# Designing a minibinder for a bacterial HEPN domain-containing protein

The target, a bacterial HEPN domain-containing protein: MPRPVRTKPVSGPRVRAYAAKAQEYADAATDELDAGRFIAATSLSIHAGINAADAVCGARLGQRAAGEDHDQVLALLREAGPDGVKVERELRRLLPLKTTTEYEPDDVAVGVARKAVERATRCVTVARAVAATVS

The starting binder: SGRELLNFMDAVLVLAVRLGMSREDFRRLAEDLAALAEGDPRLLRAARQQVDSVEQDYDDPEDASTSPVSPEDIEIAREFLKRYLQ

Predicted complex (target, then binder):
Amino acid sequence: MPRPVRTKPVSGPRVRAYAAKAQEYADAATDELDAGRFIAATSLSIHAGINAADAVCGARLGQRAAGEDHDQVLALLREAGPDGVKVERELRRLLPLKTTTEYEPDDVAVGVARKAVERATRCVTVARAVAATVS
Amino acid sequence: SGRELLNFMDAVLVLAVRLGMSREDFRRLAEDLAALAEGDPRLLRAARQQVDSVEQDYDDPEDASTSPVSPEDIEIAREFLKRYLQ
């Protein structure tokens, strides 16, 4: 049986803060992609996706995953309705890049970085839309 | 250069998906393109990683219609694909 997801409560103002943080990472990721710094672009995209997930889970469930196990974030997203499913689909593709990007010195191909930024941007679009609905 | 090859491959593969190439034909094209990196193990590894990343579009078809690629790169890729498919 999978372990239960440990969570922490998330207030409306914190939802908006997570969405803003996700946007900052995505903007930086776009800048790095344009500059040809593909490792940085990919890493920043992953962080954007993670913060977008916390915003969506906060908005839809009032809580976020508390652990460092990224499978817990994905599981919680699947419980956060259609917006959570959208972000889970993108983040599921972003998270595997974290191990390679952080632990391998190899360069990141332009197509990998481009896709990561695209996914992060879609995550942030959802997170911002969801955050706008929270009082 | 290696970066130029990877940029070219990205544009060709993205365009192939947008034009509706089958997954099987995509894989054959990707292998032909990756063969250009033979003799450079790091470049070949990067090329294969890039192929895997673009191939994800077959799992998420909406991604193919929204992927940005520069107009200049697209034009070069279009000319290549015309010749490749003949």

Every structure and effect described here comes from computational prediction, not from measurement.

## Helix 3 and the loop that follows it

What does R45N do to the starting design, in which R45 of binder helix 3 forms a salt bridge with target D106? Predicted affinity falls, so the starting design remains the incumbent, the best design so far. N45 makes no lasting contact with the target, probably because asparagine is short and has no charge to offer D106.

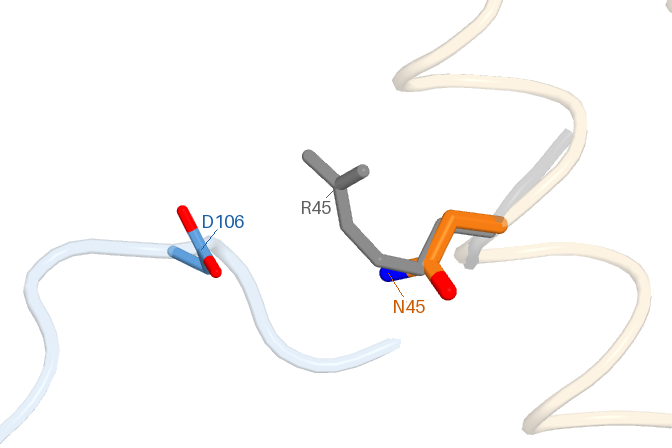
R45N beside target D106, with the old side chain in gray, the new one in orange and target residues in blue. Throughout, dashed lines are the polar contacts of just the one model drawn; the text follows the consensus of the predictions, so the two can differ.

How does D60W fare, in a binder loop where the aspartate rests against target R89 and pairs with both R89 and R119? The predicted loss is large. The mutant cannot be placed reliably on the target, so its contacts are unknown, but a bulky indole may be hard to fit among these arginines.

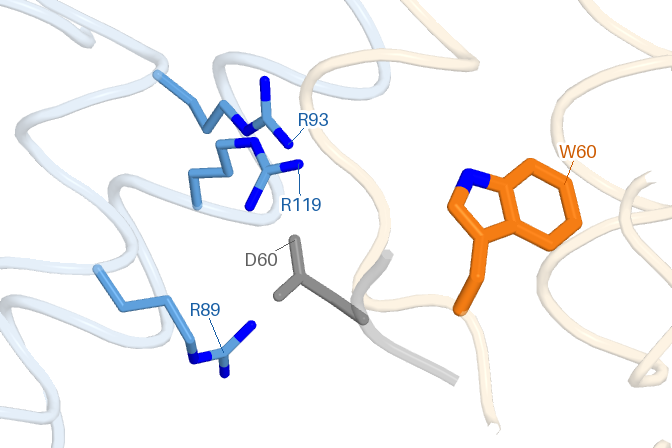
D60W overlaid on the incumbent's pose, with target R89, R93 and R119.

What happens with R45K, which gives target D106 a lysine in place of its arginine partner? Predicted binding is essentially unchanged, and the incumbent keeps R45. K45 pairs with D106 and also with target E104. Together with the asparagine result, this suggests that a long, positive side chain matters more than which one it is.

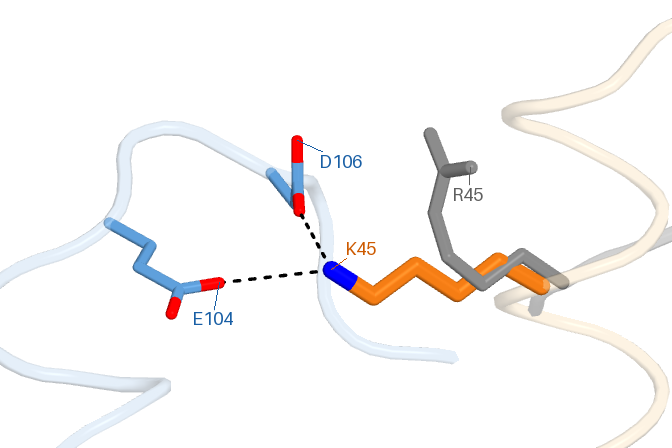
R45K with target E104 and D106.

What is the effect of Q50Y, where the helix 3 glutamine lies against target A109 and G111 and hydrogen-bonds to the G111 backbone? The calculation strongly disfavors it and yields no dependable binding arrangement. A rigid ring is probably a poor substitute for a flexible amide so close to the target's main chain.

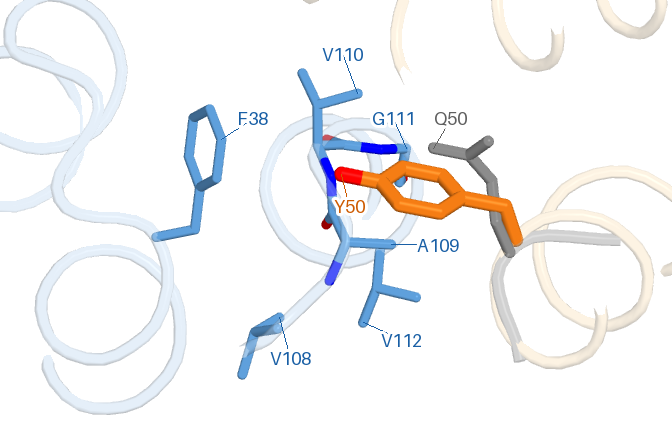
Q50Y overlaid on the incumbent's pose, with target F38 and V108 through V112.

What about Q56D, at a helix 3 glutamine that touches target R93 and hydrogen-bonds to R119? The predicted effect is negative. D56 still touches R93 and forms salt bridges with both arginines, while binder S53 gains contact with target K115. These contacts look attractive and do not explain the result.

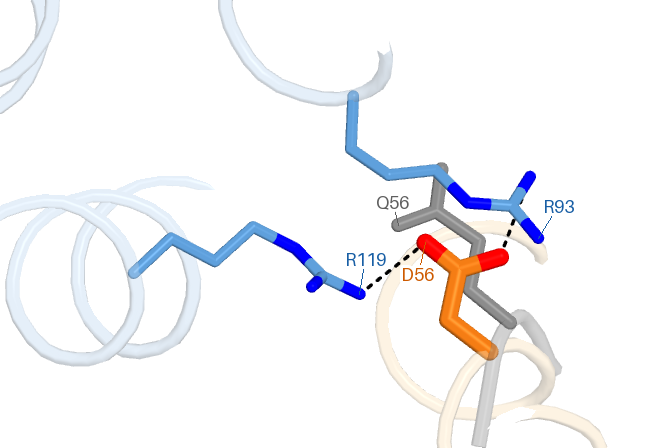
Q56D with target R93 and R119.

## Helix 1 and helix 4

How does the design respond to R3A, given that R3 in helix 1 hydrogen-bonds to the backbone of target G36, leans on F38 and pairs with D107? Predicted affinity falls sharply. A3 has no stable target contact, and new interactions from binder Q49, D60 and D63 do not compensate. Arginine probably suits this spot because its long stem and charged tip serve aromatic, backbone and acidic partners at once.

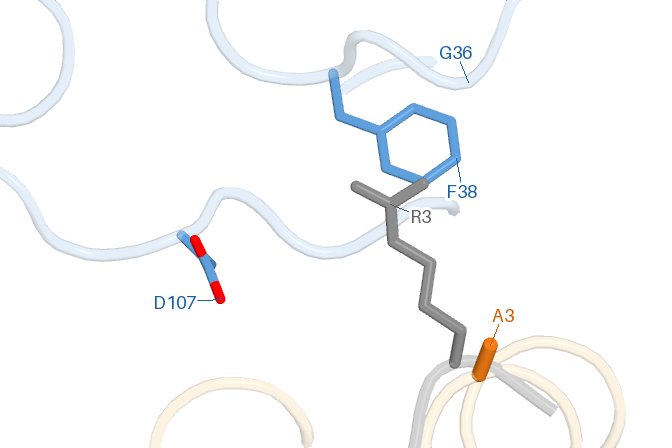
R3A with target G36, F38 and D107.

What comes of D63R, at a helix 4 aspartate that pairs with target R89 and R122 but also lies near the acidic E90? Predicted binding is reduced. R63 forms a salt bridge with E90 and touches R122, yet brings its positive charge close to both arginines. The new repulsion likely outweighs the new pairing.

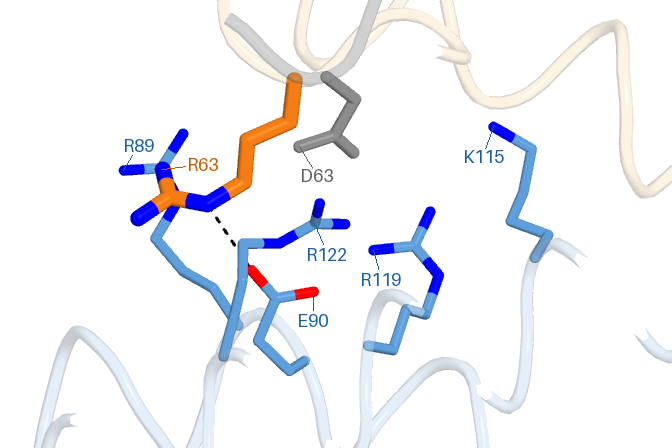
D63R with target R89, E90, K115, R119 and R122.

Where does D10K lead, in place of a helix 1 aspartate that sits against target G111 and forms a salt bridge with R114? The result is a large predicted loss. No trustworthy complex emerges, plausibly because lysine turns the attraction to R114 into repulsion.

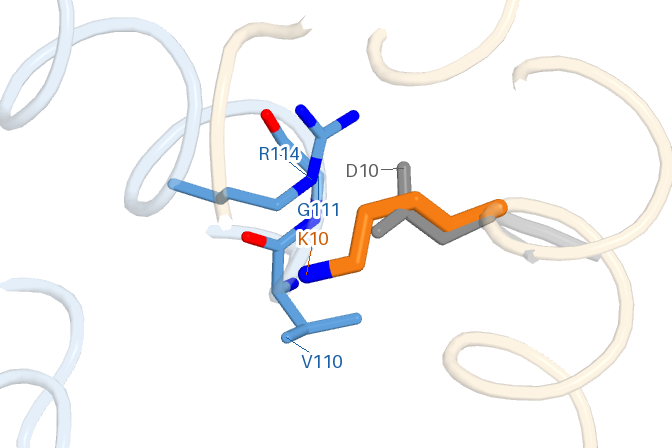
D10K overlaid on the incumbent's pose, with target V110, G111 and R114.

What does L6W do, enlarging the helix 1 leucine that rests on target A109? The predicted effect is strongly negative. W6 touches both A109 and D107 of the target, so lost contact is not the obvious cause. The site may depend on leucine's particular shape.

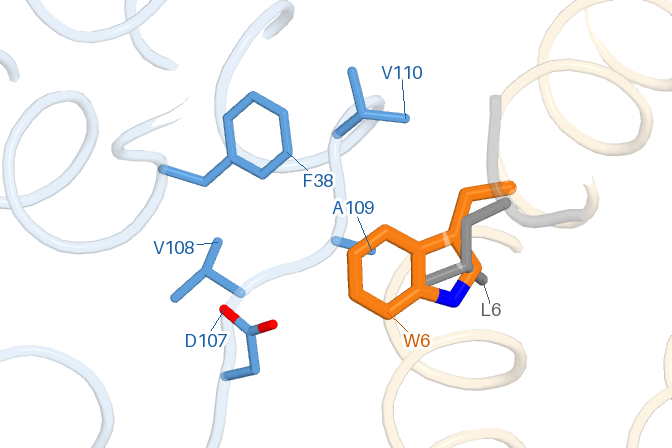
L6W with target F38 and D107 through V110.

## Around target residues A109 to E118

How does S53V fare, at a helix 3 serine that contacts target V112? Predicted affinity rises, and this mutant becomes the incumbent. V53 touches target K115 as well as V112, and binder D63 gains a backbone hydrogen bond with K115. A small hydrophobic side chain probably matches V112 and the carbon stem of the lysine better than a hydroxyl does.

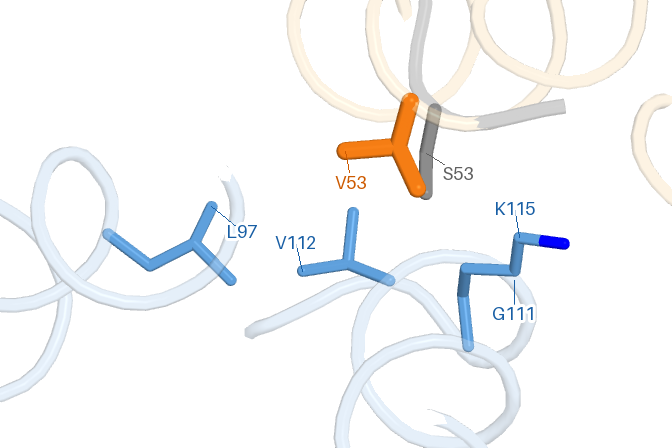
S53V with target L97, G111, V112 and K115.

What does D10K do with V53 in place, now that binder D10 touches target V110 and G111 and still pairs with R114? Predicted binding is again greatly reduced, and the mutant's position on the target is uncertain. The repeat supports the idea that R114 needs an opposite charge facing it.

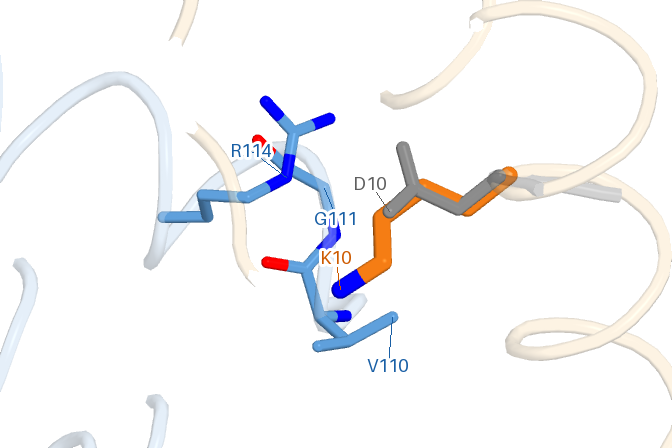
D10K overlaid on the S53V design's pose, with target V110, G111 and R114.

What follows from P68R, at a binder loop proline that has no consistent contact with the target? It brings a predicted gain, making S53V/P68R the incumbent. R68 forms a backbone hydrogen bond with target E118, and binder S67 gains a hydrogen bond to R114. Binder D63 now pairs with target K115 and R122 and leaves E90, while it and binder E62 lose their salt bridges to R89. The benefit may come from freeing the loop of proline, which lacks a backbone NH, as much as from arginine's charge.

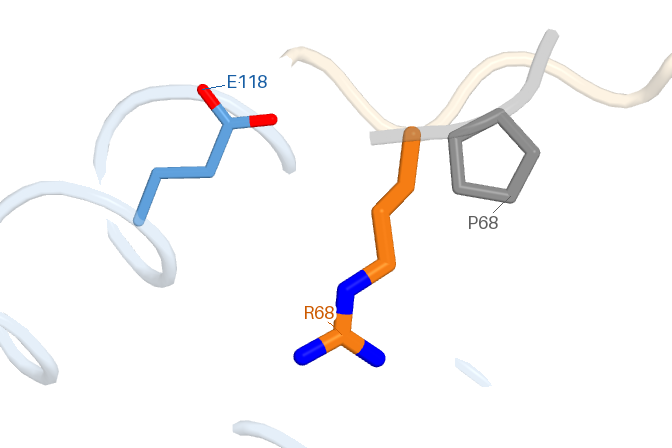
P68R with target E118.

What about L6I, which swaps the binder leucine lying on target A109 for its isomer? The calculation disfavors it by a wide margin. I6 only grazes target A109 and V110, and other contacts vanish: binder D10 with G111, Q50 with A109, and Q49's hydrogen bond to T100. Taken with L6W, this suggests that shape matters here, since hydrophobicity alone is not enough.

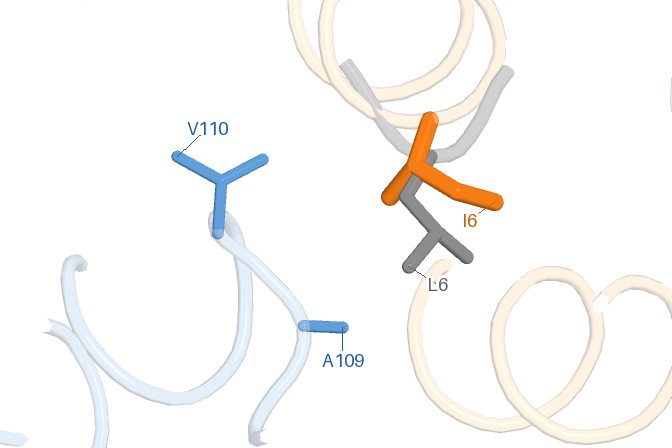
L6I with target A109 and V110.

## Helix 3 and its neighbors

What is the effect of Q56R, where the binder glutamine touches target R93 and hydrogen-bonds to R119? Predicted affinity drops steeply. R56 still touches R93 but puts like charges together, and the salt bridge from binder D59 to R93 disappears. Repulsion is a likely contributor, although aspartate was also disfavored, so the neutral amide seems the best match among those tried.

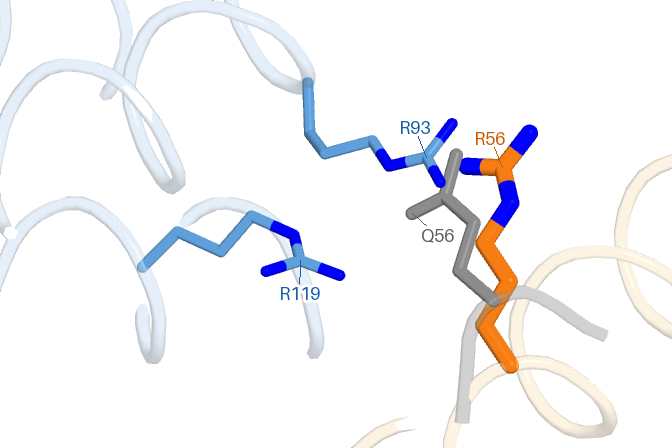
Q56R with target R93 and R119.

How does Q50F compare with the binder glutamine, which fits against target A109 and G111 and hydrogen-bonds to the latter's backbone? A large predicted loss results. F50 touches target A109, G111 and V112 but cannot make the hydrogen bond, and binder D10 loses G111 while Q49 loses T100. As with tyrosine, the ring may disturb a close fit.

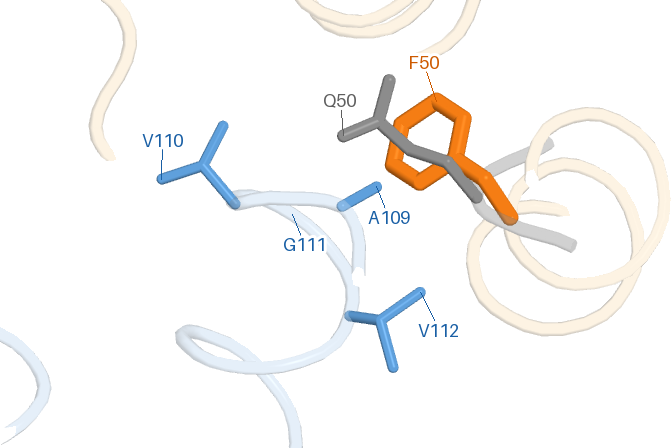
Q50F with target A109 through V112.

What happens with V14S, at a helix 1 valine that only brushes target R114? Predicted binding stays about the same, and the mutation is not carried forward. S14 hydrogen-bonds to R114, but binder S67 stops doing so, and binder D63 shifts its salt bridge from target K115 to R119. These exchanges may simply cancel.

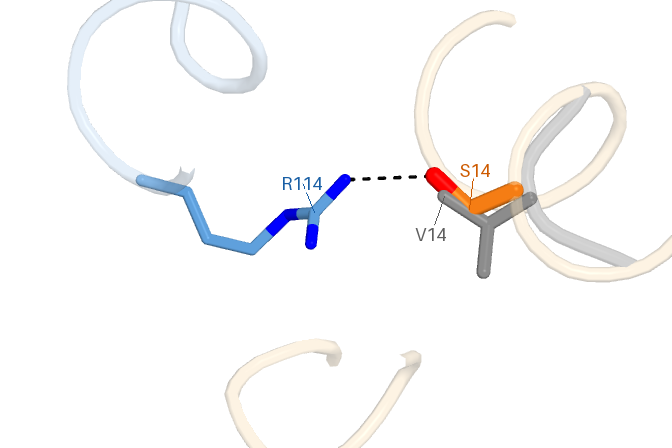
V14S with target R114.

What does Q50D do, placing a shorter, acidic side chain where the binder glutamine meets target A109, G111 and the G111 backbone? The predicted effect is strongly negative. D50 keeps the backbone hydrogen bond but loses the snug side-chain contact, and binder L6, D10 and Q49 lose contacts with target A109, G111 and T100, respectively. The hydrogen bond alone appears insufficient.

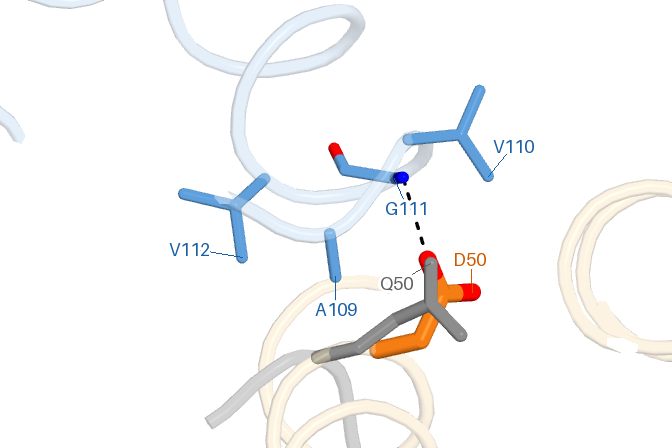
Q50D with target A109 through V112.

How does D60S fare, given that this binder aspartate pairs only with target R89 in the incumbent? The calculation is essentially indifferent, and D60 stays. S60 makes no persistent target contact, and binder Q49 loses its hydrogen bond to T100. The salt bridge looks dispensable in this design, which suggests that tryptophan's earlier problem was its bulk.

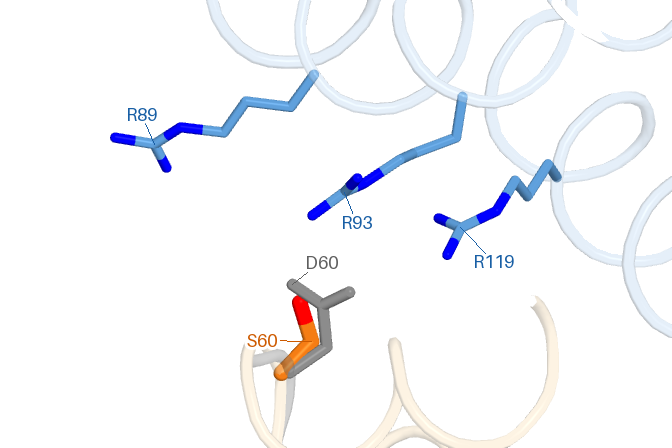
D60S with target R89, R93 and R119.

What about Q50M, which puts a nonpolar chain of similar length in place of the binder glutamine that contacts target A109 and hydrogen-bonds to G111? Predicted affinity falls, though less severely than with the other replacements here, and the incumbent stands. M50 keeps the contact with A109 but loses G111 and its hydrogen bond. The position seems to need both glutamine's slim reach and its polar tip.

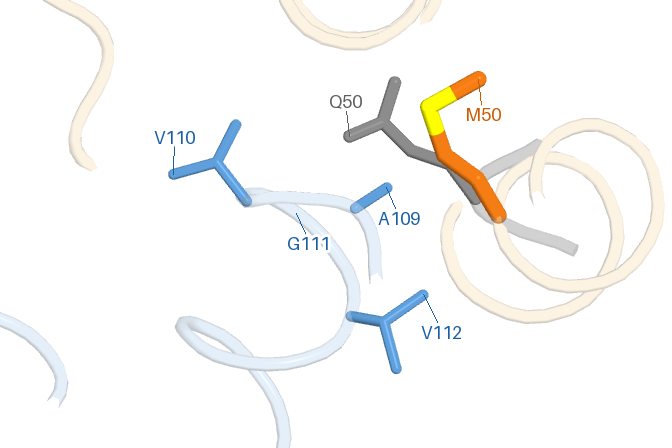
Q50M with target A109 through V112.

## What this target wants from a binder

The best design is S53V/P68R, with a confidently modelled interface and much better predicted binding than the start: SGRELLNFMDAVLVLAVRLGMSREDFRRLAEDLAALAEGDPRLLRAARQQVDVVEQDYDDPEDASTSRVSPEDIEIAREFLKRYLQ

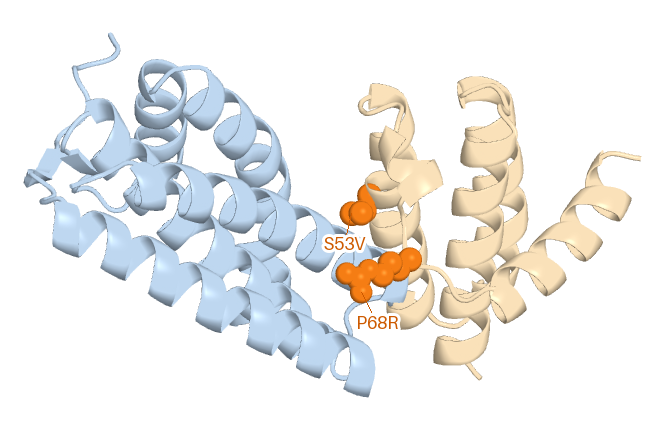
The final complex, with the target in pale blue, the binder in pale orange and the side chains changed from the start as orange spheres.

The predictions favor a close fit along target A109 to V112. On the binder, that means leucine at position 6, glutamine at 50 to reach the G111 backbone, and a small hydrophobic valine at 53 against V112 and K115. Aromatic rings at 6 or 50 are disfavored, as are isoleucine at 6 and aspartate or methionine at 50.

Around that center, the predictions favor matched charges. Binder R3 serves target G36, F38 and D107, and either arginine or lysine at 45 meets D106. Acidic side chains at 10 and 63 face target R114 and the K115 and R122 pair, respectively. Position 56 does best as neutral glutamine despite the arginines beside it, and arginine is preferred to proline at 68, near target E118. Positions 14 and 60 tolerate serine.

The calculation argues against positive charge at binder positions 10, 56 and 63, tryptophan at 60, and short, neutral replacements at 3 and 45. An added salt bridge or hydrogen bond does not by itself ensure a predicted gain.